Scientist: The target is chemosensory protein 5 isoform X1, from Apinae.

Target sequence: LQPNDCKLTFDFSISIDDRPYVQKQLHCILDRGHCDVIGKKIKELLPEVLNNHCNRCTSRQIGIANTLIPFMQQNYPYEWQLILRRYKIMKYY

Starting nanobody, numbered sequentially like the target: QVQLQESGGGLVQAGGSLRLSCAASGNTDLILASGWYRQAPGKEREFVAGIRRGGYIKYADSVKGRFTISRDNAKNTVYLQMNSLKPEDTAVYYCAVFDLDGTDGEDDDAYWGQGTQVTVSS

Colleague: All structures and binding changes here are computed predictions rather than measurements.

Scientist: What does Asp29Gln+Ala33Met+Asp108Asn do to the nanobody?

Colleague: It is predicted to be severely damaging, leaving no reliable binding mode. Originally, Asp29 and Ala33 in CDR1 touch target Val37 and Phe10, while the backbone of Asp108 in CDR3 hydrogen-bonds to target Arg60. Methionine may crowd Phe10, and asparagine removes a negative charge near Arg60.

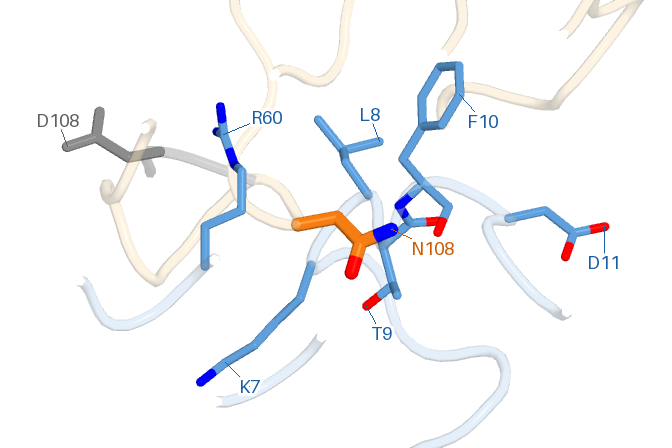
Asp108Asn, overlaid on the earlier pose near target Arg60 and Phe10, with the old side chain gray, the new one orange and target residues blue. Here and below, any dashes link polar atoms that lie close in one sampled model; the text goes by what most predictions agree on, which may be fewer bonds.

Scientist: And Leu32Ile+Tyr56His?

Colleague: The calculation disfavors it. In CDR1, residue 32 trades target Ile38 for Phe12, and residue 56 in CDR2 loses its faint contact. Despite gains elsewhere, binder Leu30 leaves target Ile38 and Leu100 leaves target Leu45, so looser hydrophobic packing may be the cost.

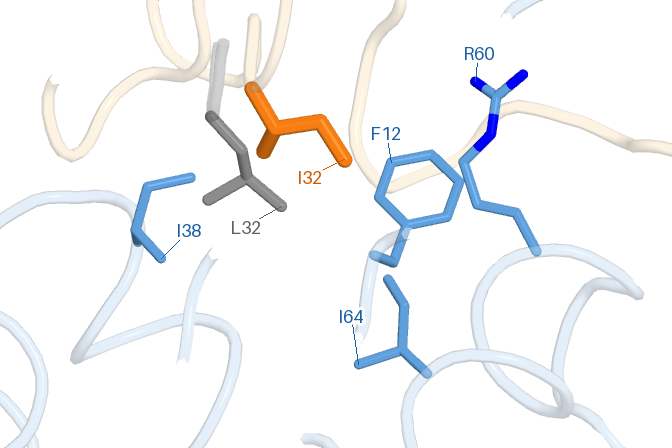
Leu32Ile with target Phe12 and Ile38.

Scientist: What about Leu30Asp+Phe98Ile?

Colleague: That is expected to reduce affinity sharply, and no dependable pose emerges. Leu30 in CDR1 normally rests against target Val37, Ile38 and Lys41, and Phe98 in CDR3 against target Phe10, Arg60 and Ile64. Both largely nonpolar patches probably suffer, one receiving a charge and the other losing an aromatic partner.

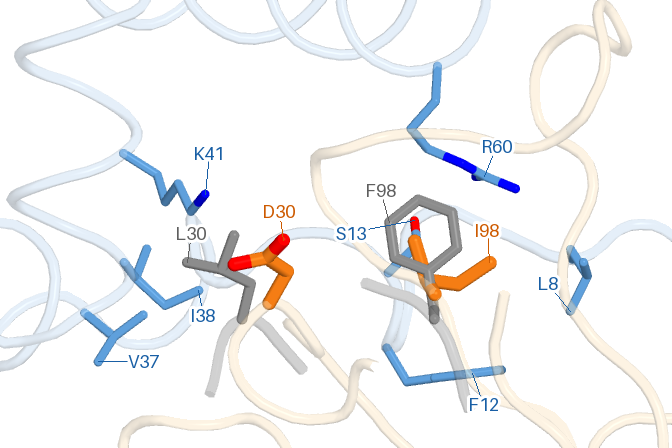
Phe98Ile and Leu30Asp with target Phe12, Val37, Ile38, Lys41 and Arg60.

Scientist: How does Ser34Thr+Asp99Glu+Asp109Ser fare?

Colleague: It is predicted to impair binding greatly, with no credible placement. Ser34 only grazes target Phe10, but CDR3's Asp99 and Asp109 both hydrogen-bond to target Arg60 through their backbones, and Asp99 adds a salt bridge. Lengthening one acid and removing the other could upset that arrangement.

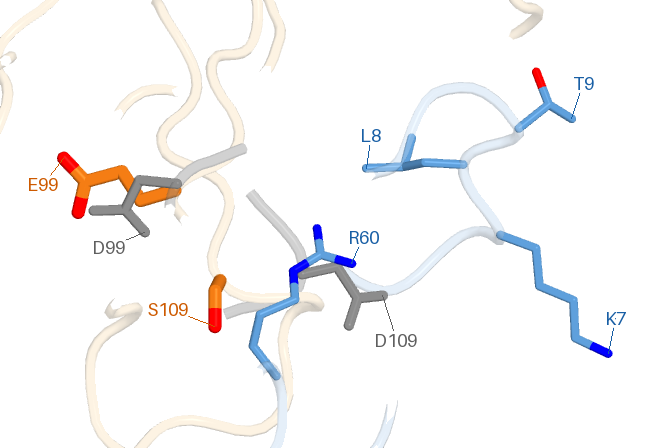
Asp109Ser and Asp99Glu near target Thr9 and Arg60.

Scientist: Next is Gly35Asp+Gly102Leu+Asp104Gln.

Colleague: This variant is predicted to be damaging. Asp35 reaches target Phe10 and CDR2 gains contacts, but CDR3 lets go: residue 102 loses its light touch on target Thr58 and Arg60, and residue 104 its hold on Thr58 and Ser59. Replacing flexible glycine may reshape the loop, and an acid is an awkward neighbor for Phe10.

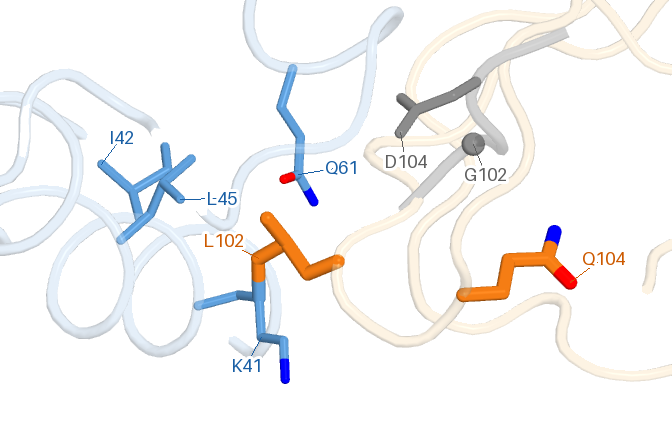
Gly102Leu and Asp104Gln near target Lys41 and Gln61, with the old binder overlaid on the new pose.

Scientist: What happens with Leu30Arg+Ala33Gly?

Colleague: The calculation strongly disfavors it and cannot settle on a complex. Arginine would bring a positive charge to the nonpolar patch beside target Lys41, while glycine removes the methyl group touching target Phe10. Either could be responsible.

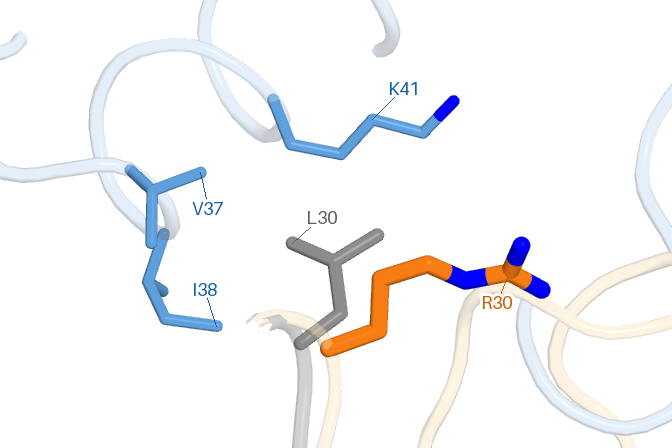
Leu30Arg, overlaid on the earlier pose beside target Val37, Ile38 and Lys41.

Scientist: And Gly54Lys+Asp101Tyr+Gly102Asp?

Colleague: Binding is predicted to be badly impaired, and the pose becomes uncertain. Asp101 in CDR3 has a salt bridge to target Lys41 and a hydrogen bond to target Gln61, and tyrosine cannot supply its charge. The glycines make little contact, though replacing them could strain their loops.

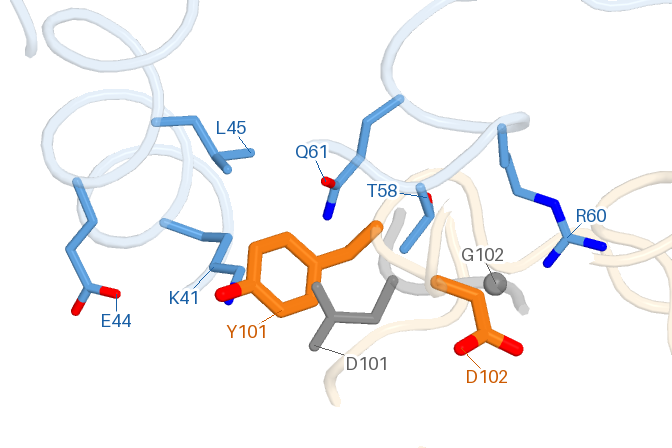
Asp101Tyr and Gly102Asp, overlaid on the earlier pose near target Lys41, Thr58 and Gln61.

Scientist: How about Leu100Ile+Thr103Ser, both in CDR3?

Colleague: Affinity is expected to fall. Leu100 touches target Lys41 and Leu45 and makes a backbone hydrogen bond to Gln61, whereas isoleucine keeps only Lys41. Residue 103 stops brushing target Ser59, and binder Leu30 loses target Ile38, although contacts form around target Phe12. Branching nearer the backbone may fit this site poorly.

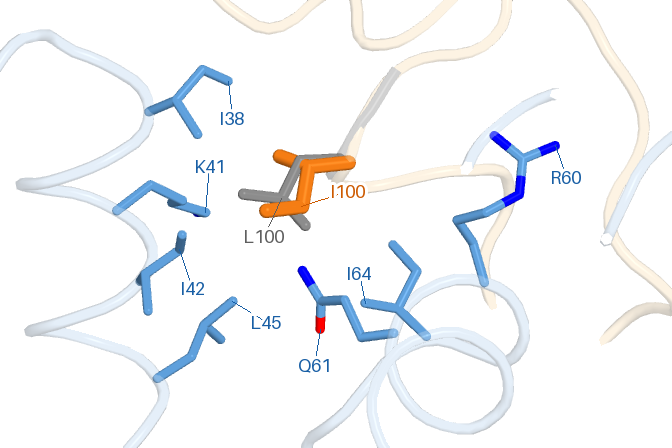
Leu100Ile with target Lys41, Leu45 and Gln61.

Scientist: What does Ala33Lys+Gly54Ala give?

Colleague: It is predicted to be very damaging, without a trustworthy pose. A long, charged lysine replaces the alanine against target Phe10, which seems a poor match. Gly54 only skims target Tyr21, but its share of the effect cannot be separated.

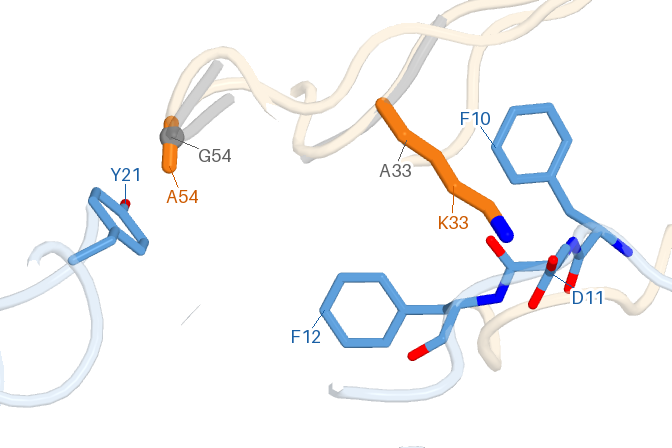
Gly54Ala and Ala33Lys, overlaid on the earlier pose near target Phe10 and Tyr21.

Scientist: And Asp29Val+Asp104Val?

Colleague: A large loss of affinity is expected, with no convincing complex. Asp29 touches target Val37, and Asp104 touches target Thr58 and hydrogen-bonds to the Ser59 backbone. Valine cannot make that side-chain bond, though these contacts alone hardly explain so large an effect.

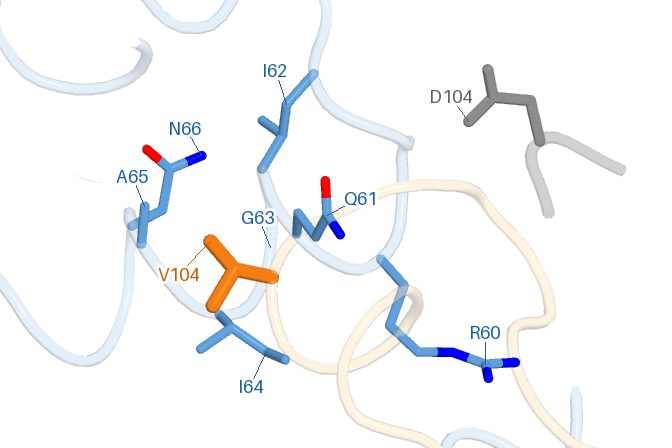
Asp104Val, overlaid on the earlier pose near target Arg60 and Gln61.

Scientist: What about Asp101Glu+Asp104Ser?

Colleague: This pair is predicted to improve binding, and it becomes the best design so far. Glu101 keeps the salt bridge to target Lys41 and exchanges the Gln61 hydrogen bond for one from its backbone to target Thr58. Ser104 has no lasting contact, so the old ones there appear dispensable. Binder Arg52, Tyr56 and Asp108 also settle against target Ile14, Asp18 and Arg60, respectively. The longer acid may let the loop sit better while still reaching Lys41.

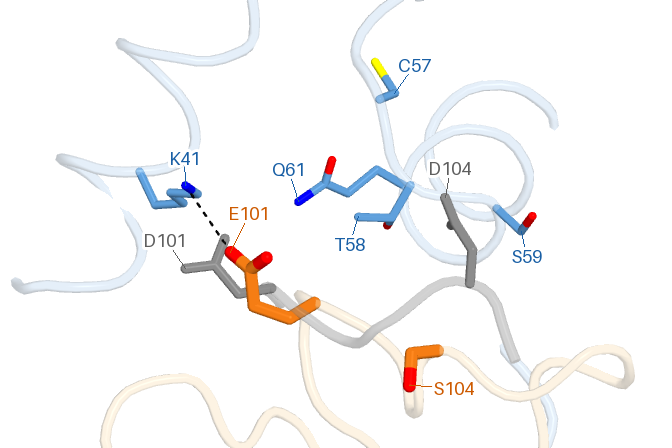
Asp101Glu and Asp104Ser with target Lys41, Thr58, Ser59 and Gln61.

Scientist: On that design, what does Leu30Met+Gly102Leu+Ala110Val do?

Colleague: It is strongly disfavored by the calculation, which finds no reliable pose. Leu30 here touches target Ile38 and Lys41, and methionine preserves its nonpolar character. Gly102 and Ala110 lie just within reach of target Arg60, so added bulk might disturb CDR3.

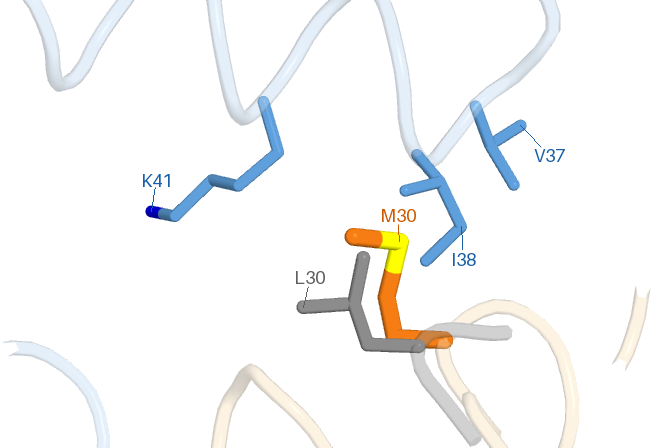
Leu30Met with target Val37, Ile38 and Lys41.

Scientist: And Arg52Asn+Phe98Lys+Asp99Glu?

Colleague: That is predicted to impair binding severely, leaving the placement unresolved. Arg52 in CDR2 contacts target Phe12, Ile14 and Asp18, which asparagine may be too short to span. Lysine would replace Phe98's ring with a positive charge among target Leu8, Phe10, Ile64 and Arg60, while the neighboring salt bridge to Arg60 must accommodate a longer acid.

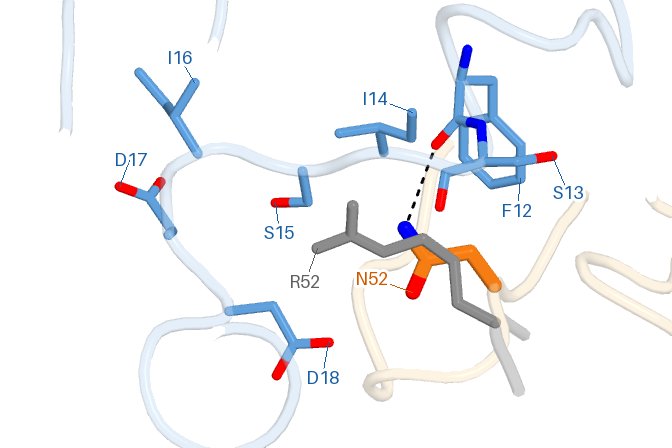
Arg52Asn with target Phe12, Ile14 and Asp18.

Scientist: How does Leu30Met+Gly50Lys+Arg52Thr fare?

Colleague: It is expected to enhance affinity, so all three mutations join the best design so far. Met30 adds target Val37 to the Ile38 and Lys41 contacts, as binder Asp29 releases Val37. Where Gly50 only grazed target Phe12, Lys50 lies against Phe10 and Ile14 and hydrogen-bonds to the Asp11 backbone. Thr52 gives up arginine's broad contacts but hydrogen-bonds to target Asp18. Shrinking one CDR2 side chain may make room for the other, though no mutation can be credited alone.

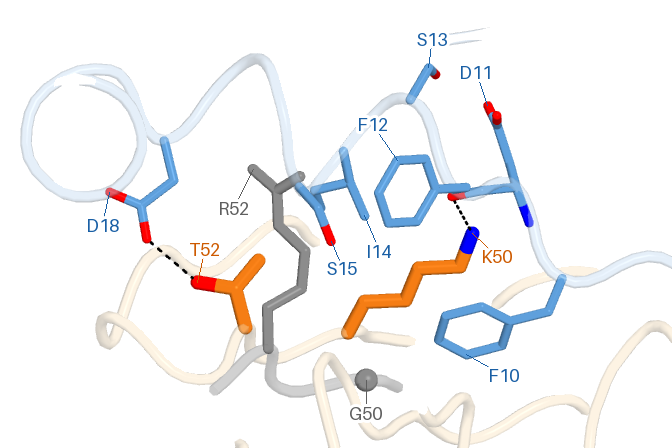
Arg52Thr and Gly50Lys with target Phe10, Asp11, Ile14 and Asp18.

Scientist: From there, what about Gly35Leu+Asp99Tyr?

Colleague: It is predicted to be highly damaging, and the nanobody shifts. Tyr99 loses both the salt bridge and the backbone hydrogen bond to target Arg60, while residue 35's faint contact moves from target Phe10 to Ile14. Binder Lys50 gains a salt bridge to target Asp17, but it and Ala33 leave Phe10, and binder Leu100 leaves target Leu45. Losing the Arg60 anchor plausibly contributes.

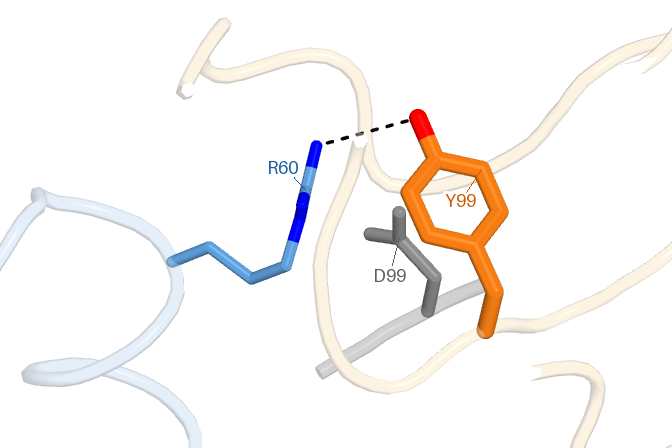
Asp99Tyr with target Arg60.

Scientist: And Ser34Thr+Glu101Ser?

Colleague: The calculation disfavors this variant. Ser101 retains the backbone hydrogen bond to target Thr58 but loses the salt bridge to Lys41, the likeliest cost. Thr34 also loses serine's slight contact with target Phe10, while binder Asp108 gains a backbone hydrogen bond to target Arg60.

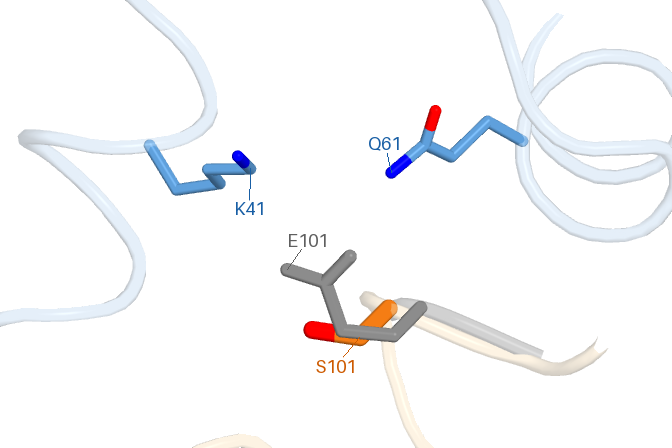
Glu101Ser with target Lys41 and Gln61.

Scientist: Which design is best overall?

Colleague: The one carrying Leu30Met+Gly50Lys+Arg52Thr+Asp101Glu+Asp104Ser. It is predicted to bind far better than the start, with a confidently modelled interface.

Final sequence: QVQLQESGGGLVQAGGSLRLSCAASGNTDMILASGWYRQAPGKEREFVAKITRGGYIKYADSVKGRFTISRDNAKNTVYLQMNSLKPEDTAVYYCAVFDLEGTSGEDDDAYWGQGTQVTVSS

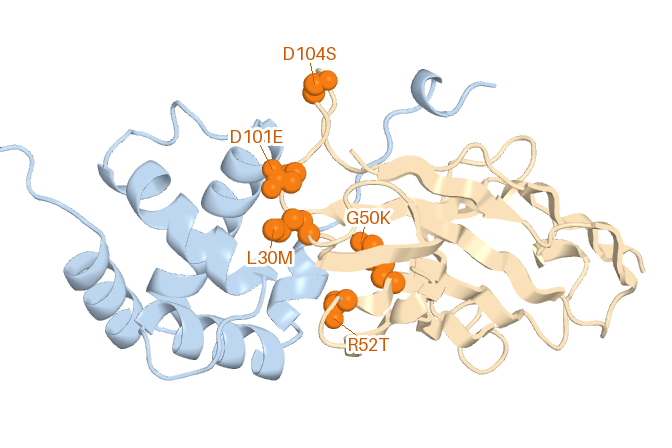
The whole final complex, with the target pale blue, the binder pale orange and side chains that differ from the start as orange spheres.

Scientist: So what does this target want from a binder?

Colleague: The predictions favor nonpolar packing flanked by well-placed acids, although every variant combines mutations, so individual preferences are inferences. On the binder, that means methionine or leucine at 30 against target Val37 and Ile38, Leu32 against Phe12 and Ile38, and a small Ala33 against Phe10. It also means aromatic Phe98 among target Phe10, Phe12 and Ile64, and Leu100 reaching Leu45.

Target Arg60 is best served by binder Asp99 and Asp108, and target Lys41 by an acid at 101, with glutamate favored alongside Ser104. In CDR2, the long Lys50 and short, polar Thr52 together suit the target's stretch from Phe10 to Asp18.

The predictions argue against charges at binder positions 30, 33 and 98, replacing Asp99, removing the acid at 101, and enlarging Gly35, Gly54 or Gly102. Even swapping Leu32 or Leu100 for isoleucine deserves caution, since shape seems to matter alongside hydrophobicity.